# Fitting a two-helix minibinder to a DUF4351 protein

A tryptophan, offering both a broad aromatic face and a hydrogen-bond donor, stands out in the binding site of this DUF4351 domain-containing protein from the Cyanobacteriota/Melainabacteria group. The rest of the site is largely helical and nonpolar, with scattered charges. The starting binder lays two helices across it.

Target: MATLKINPAKMKLIAGFVDVYLRLNAEEEILFKADIAQLEPEKEAVVMDIVTSWMEEGLRQGLQQGLQQGELAIVQLLLTQRIGTIPPELQEIVSQLSLAQLENLAKALLNFSSTEDLRNWLQQI

Starting binder: SLSEEEEEEEIFAYYKLLRLKFIFRILREKERELRREGGGGEEEIKEVEEKLEITRELIDIVREMLQ

None of these binders has been made or assayed, so all structures and effects on binding are predictions. Each variant is built from, and compared with, the best design so far, called the reference. Residues belong to the binder unless marked as the target's.

## L to K at position 20, F to R at 22, V to L at 62

This variant is a much poorer predicted binder than the start. Originally, F22 lies against target L24, E28, L31 and F32, L20 grazes target V18 and L22, and V62 meets target M11. Putting charges beside nonpolar surface may be costly, but the variant cannot be placed reliably, so its contacts are unknown.

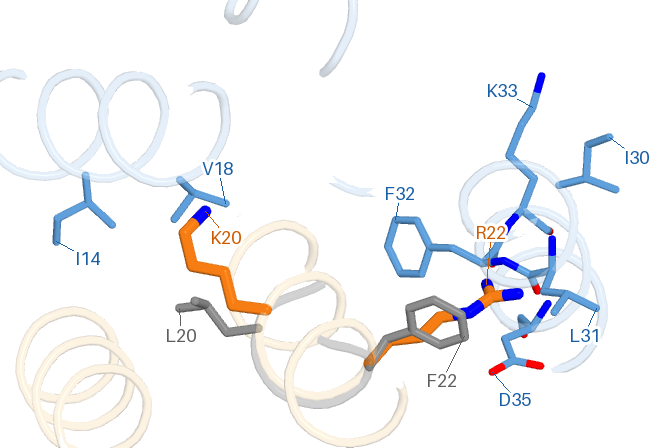
F to R at position 22 and L to K at 20, overlaid on the earlier pose near target V18, L31 and F32, with old side chains gray, new ones orange and target residues blue. The close-ups each come from a single predicted structure, whose polar contacts are dashed; the text goes by what most predictions agree on, which may be fewer bonds.

## E to A at position 9, K to L at 16

Predicted affinity increases, and this variant becomes the reference. On the first helix, A9 keeps target I6 and W54 but releases target P8, while L16 keeps target M11 and trades target A15 for I14. Nearby, E8 gains a hydrogen bond to target W54, and F12 reaches target M55. Removing charges plausibly suits this hydrophobic patch, though neither substitution is isolated.

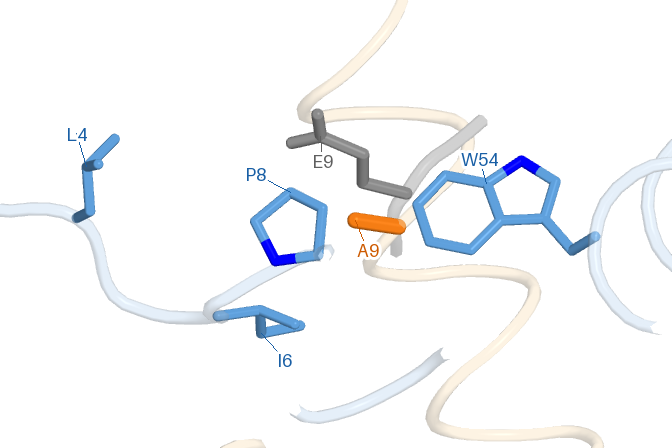
E to A at position 9, near target I6, P8 and W54.

## E to I at position 10, M to E at 65

The variant ties with the reference, which is kept. I10 adds target L4 to its contact with target I6. E65 preserves methionine's packing and adds a salt bridge to target K10 and a hydrogen bond to the backbone of target N7. A13 loses target I6, which may offset these gains.

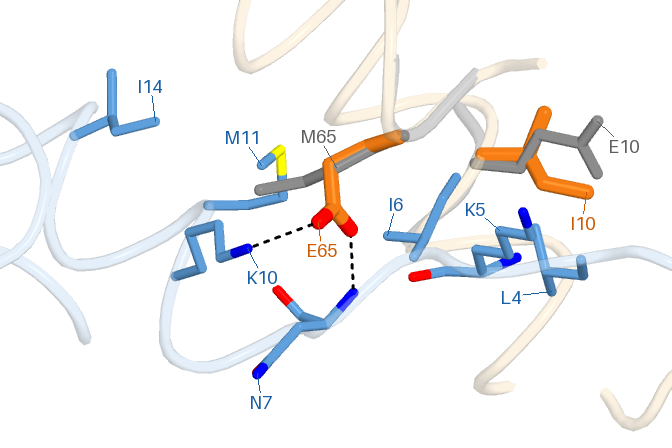
M to E at position 65 and E to I at 10, near target L4, N7 and K10.

## E to I at position 6, L to D at 20

Predicted affinity is essentially unchanged. Position 6 has no lasting target contact in either form, and D20, like leucine, only brushes target V18. Such peripheral placement probably explains the tolerance.

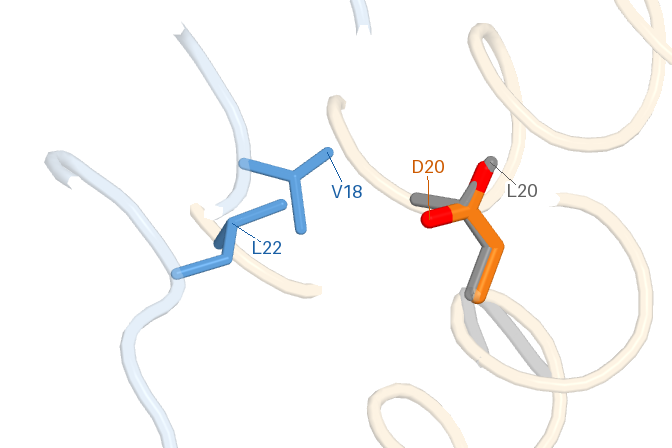
L to D at position 20, near target V18 and L22.

## L to F at position 18, E to L at 57, M to E at 65

This combination is superior by the score and becomes the reference. F18 keeps target I36 and L39 while extending to target F32 and D35. On the second helix, L57 exchanges a salt bridge with target R82 for nonpolar contact with target L78, and E65 again bonds to target N7 and K10. Since E65 brings no net gain in its earlier pairing, the added hydrophobic packing may matter more.

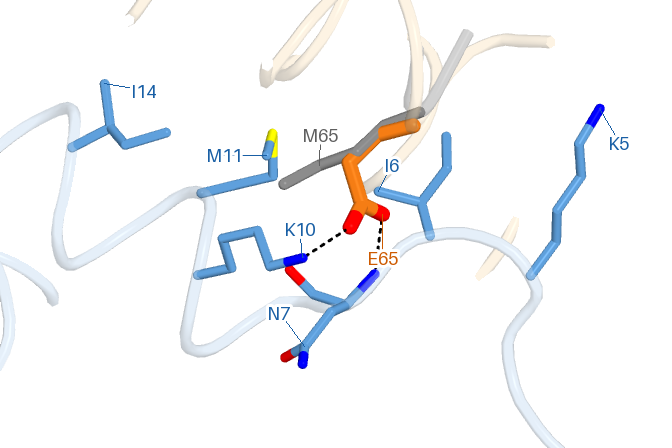
M to E at position 65, near target N7, K10 and M11.

## F to Q at position 12, R to L at 19

Predicted affinity decreases. F12 nestles among target M11, A15, V51, W54 and M55, whereas Q12 reaches only target I50 and W54. It hydrogen-bonds to that tryptophan, but E8 no longer does. L19 retains target F32 but forfeits target L24 and the salt bridge to target E29. Lost aromatic packing or lost charge pairing could each be responsible.

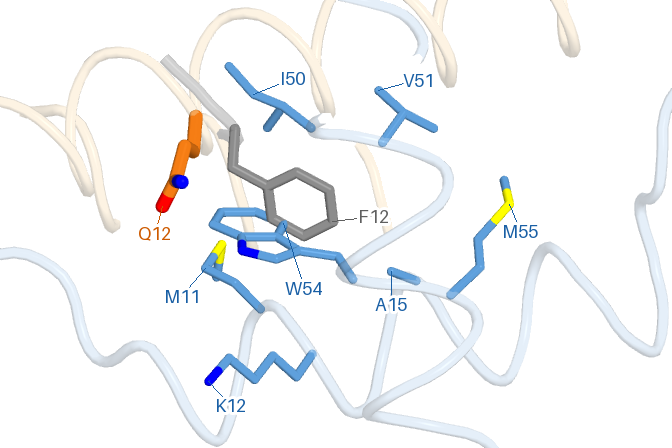
F to Q at position 12, near target M11, I50 and W54.

## F to L at position 18, I to V at 26

The result is a comparable predicted binder and is not adopted. L18 withdraws from target F32 and D35, while V26 still touches target E28. The ring at 18 thus seems dispensable, hinting that L57 contributes to the earlier gain.

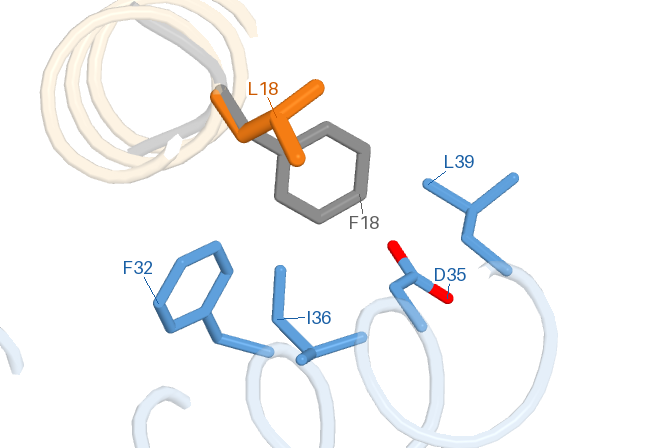
F to L at position 18, near target F32, D35, I36 and L39.

## E to M at position 50, L to K at 66

This variant is inferior by the score. M50 adds target K107 to the existing contact with target L110. Position 66, formerly just grazing target I6, makes a backbone hydrogen bond to target K5. These contacts do not explain the decline, although both substitutions make the binder more positive near target lysines.

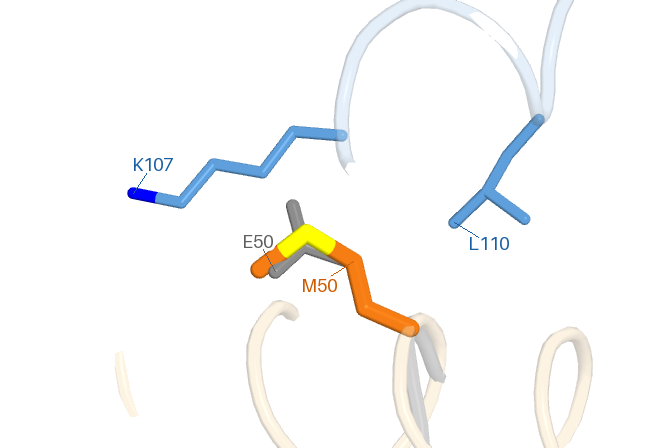
E to M at position 50, near target K107 and L110.

## E to N at position 10, F to Y at 22

Predicted affinity holds steady. N10 touches target I6 as glutamate does. Y22 keeps target L24, E28 and F32, loses target L31, and hydrogen-bonds to the backbone of target E28. This patch apparently accepts either aromatic ring.

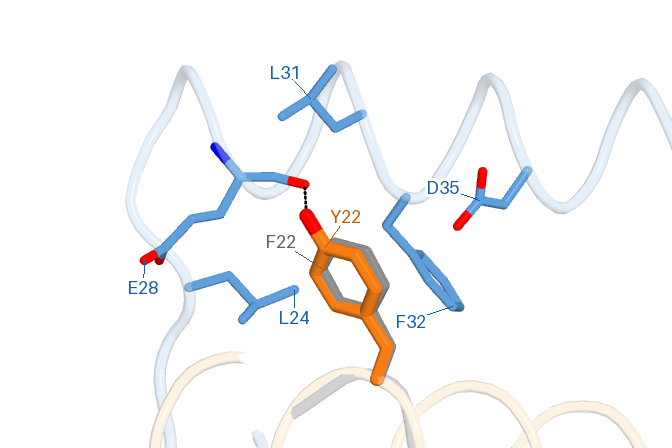
F to Y at position 22, near target L24, E28 and F32.

## L to A at position 2, L to I at 57

By the score, this pair is level with the reference. A2 nearly loses contact with target L4, while I57 keeps target L78 and adds target Q81. An aliphatic residue of the same size appears to serve equally at 57.

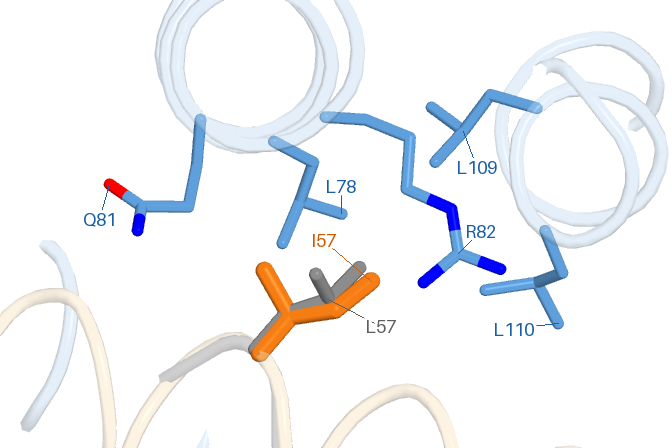
L to I at position 57, near target L78 and Q81.

## L to Y at position 16, L to F at 57

The variant is a poorer predicted binder. Y16 leaves target M11 and I14 for target V18, M55 and D19, hydrogen-bonding to the last. F57 spreads beyond target L78 to target Q81 and R82. Meanwhile E50, L58 and I61 lose target L110, L78 and L77, respectively, suggesting that the added bulk unseats the second helix.

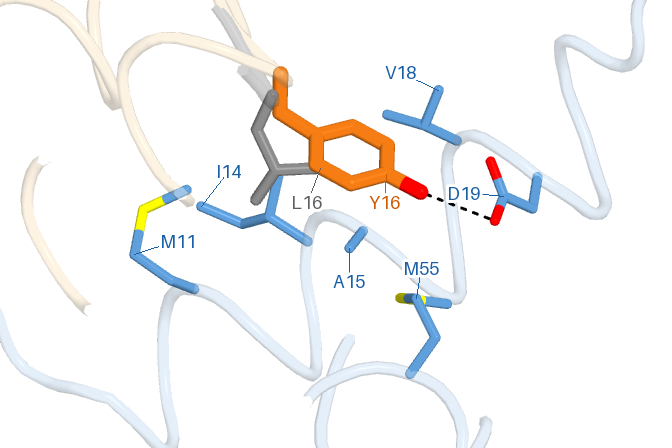
L to Y at position 16, near target M11, I14 and D19.

## E to K at position 8, L to M at 57, L to Y at 66

Here predicted affinity decreases. K8 keeps target I50 but loses both packing and hydrogen bonding with target W54. M57 additionally reaches target Q81, R82 and L109, though neighboring L58 loses target L78, and Y66 settles more fully on target I6. Lysine's side chain cannot accept the indole hydrogen bond, which is one plausible cause.

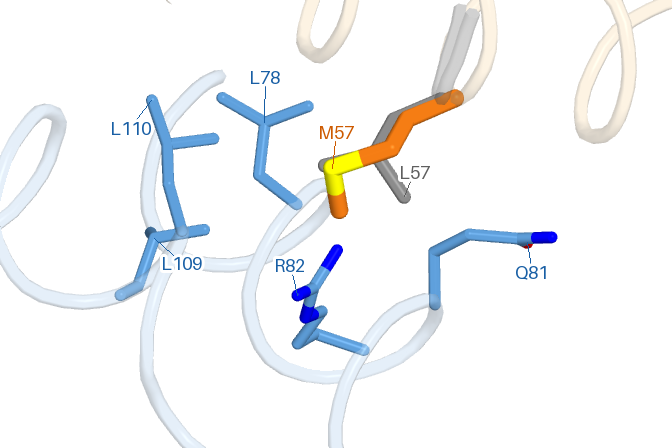
L to M at position 57, near target L78, R82 and L109.

## A to F at position 9, F to N at 12, Y to F at 15

This set is far inferior by the score. N12 abandons most of the hydrophobic pocket, touching only target I50 and W54. F15 meets target V47 alone, where tyrosine spans target F32, I36, M48 and V51. F9 trades target I6 for target P8 and K12, and E8 loses its contacts. The first helix seems to shift, perhaps pushed by bulk at 9 or loosened at 12.

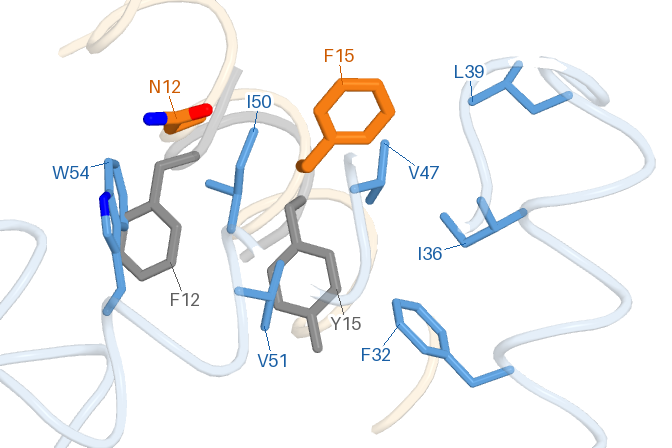
F to N at position 12 and Y to F at 15, near target V47, I50 and W54.

## F to Y at position 12, L to M at 16

Predicted affinity decreases sharply. Y12 has the same neighbors as phenylalanine, and M16 keeps target I14 and A15, losing only target M11. The contacts hardly account for so large an effect. Burying an unpaired hydroxyl in a nonpolar pocket is a possible cause, but M16 cannot be excluded.

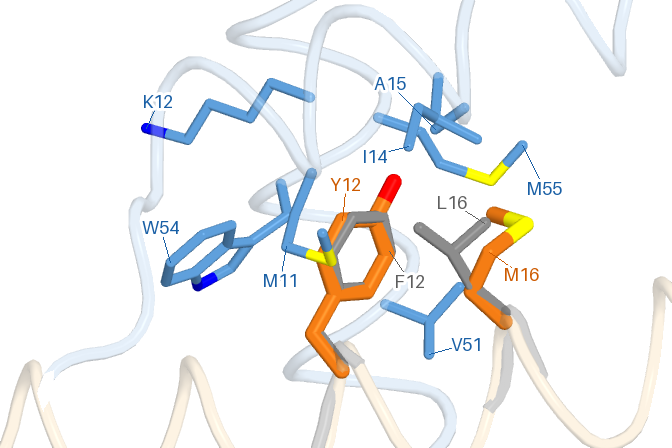
F to Y at position 12 and L to M at 16, near target M11, A15 and W54.

## E to R at position 5, I to T at 54

This variant is a better predicted binder and becomes the reference. Where E5 only skims target P8 and W54, R5 lies against the tryptophan and forms a salt bridge with target E57, despite the like charge of nearby target K12. T54 keeps target F17 but loses target L110. Arginine suits an aromatic face beside an acid, making it the likelier contributor, although it is not tested alone.

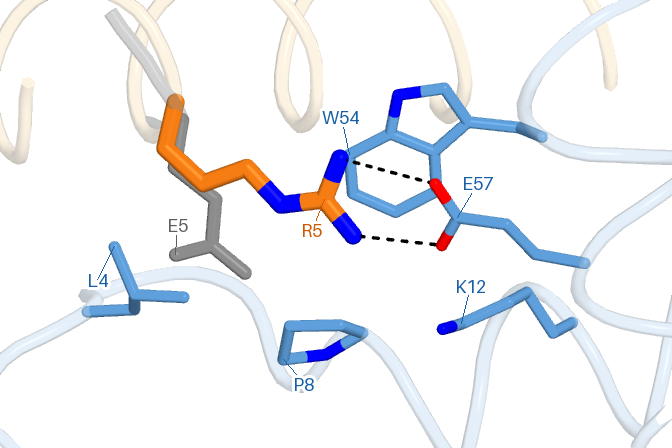
E to R at position 5, near target K12, W54 and E57.

## E to N at position 8, F to M at 12, K to Y at 30

The outcome is a far poorer predicted binder. N8 loses target W54, M12 loses target M11, K12 and M55, and Y30 gives up a salt bridge to target E28 without finding another partner. R5 also disengages from target W54 and E57. The cluster around the tryptophan may therefore depend on its members holding one another in place.

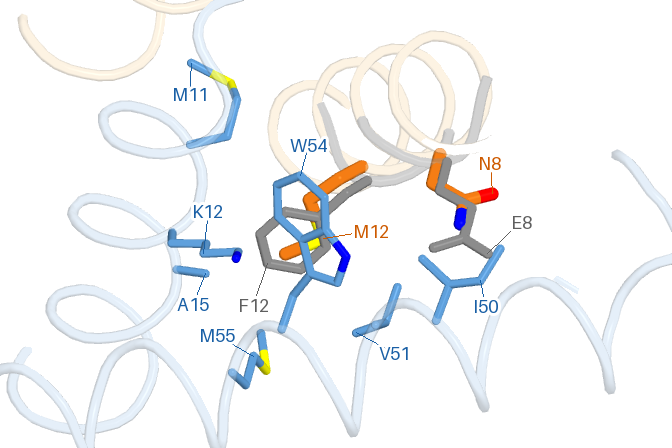
F to M at position 12 and E to N at 8, near target M11, I50 and W54.

## E to I at position 10, I to V at 26

Predicted affinity scarcely moves. I10 switches from target I6 to target L4, and V26 adds target L24 while keeping target E28. As before, both positions look permissive.

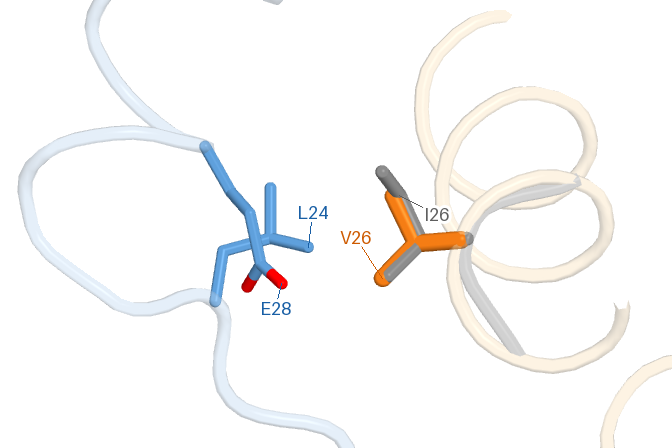
I to V at position 26, near target L24 and E28.

## E to I at position 7, I to V at 26

The variant is equivalent by the score. Neither residue at 7 engages the target steadily, and V26 preserves the contact with target E28, so the interface changes little.

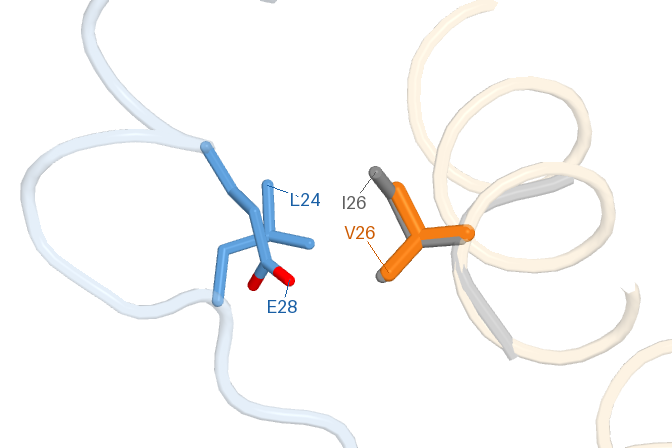
I to V at position 26, beside target L24 and E28.

## A to N at position 13, L to A at 20, L to F at 27

Predicted affinity decreases greatly. N13 keeps target M11 but loses target I6, and A20 gives up its light contacts. F27 rests more fully on target L22, while F22 loses target E28. Because position 20 tolerates aspartate, suspicion falls more on a polar amide in alanine's small niche or on the bulk at 27.

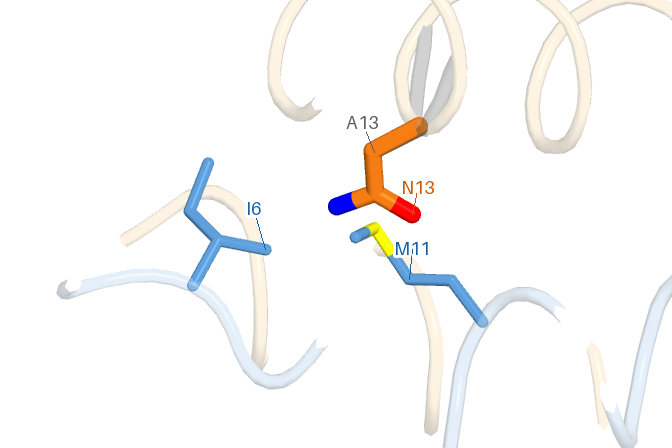
A to N at position 13, near target I6 and M11.

## The resulting design and the target's preferences

The best design is the variant that introduces R5 and T54, and it also carries A9, L16, F18, L57 and E65. It is a far better predicted binder than the start, with a confidently modelled interface.

Final binder: SLSEREEEAEIFAYYLLFRLKFIFRILREKERELRREGGGGEEEIKEVEEKLETTRLLIDIVREELQ

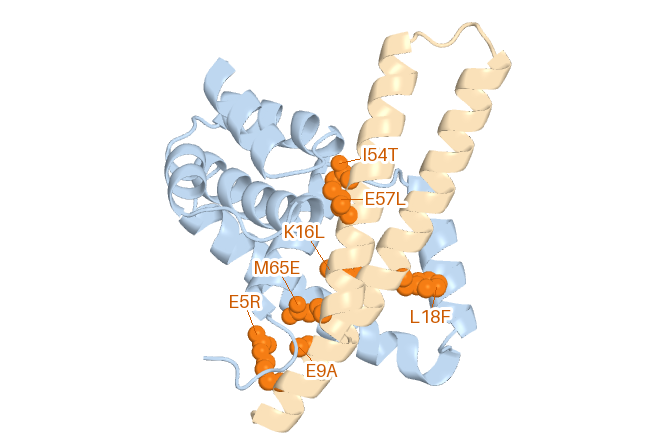
The final complex, with the target pale blue, the binder pale orange and side chains that differ from the start as orange spheres.

The predictions favor a hydrophobic core on the first helix, centered on phenylalanine at 12 between target M11 and W54. Every variant replacing it fares worse, though always alongside other substitutions. Around it, they favor alanines at 9 and 13, tyrosine at 15 and leucine at 16. Farther along, either phenylalanine or tyrosine suits 22, and on the second helix leucine or isoleucine at 57 suits target L78.

The favored polar residues have specific partners: R5 with target E57, E8 with target W54, R19 with target E29 and E65 with target K10. Positions 6, 7, 10 and 26 appear tolerant, and 18 accepts leucine or phenylalanine. As far as combined substitutions can show, the predictions argue against polar groups at 12 or 13, even a single added hydroxyl, against large rings at 9, 16 or 57, and against positive charge at 8 or 22.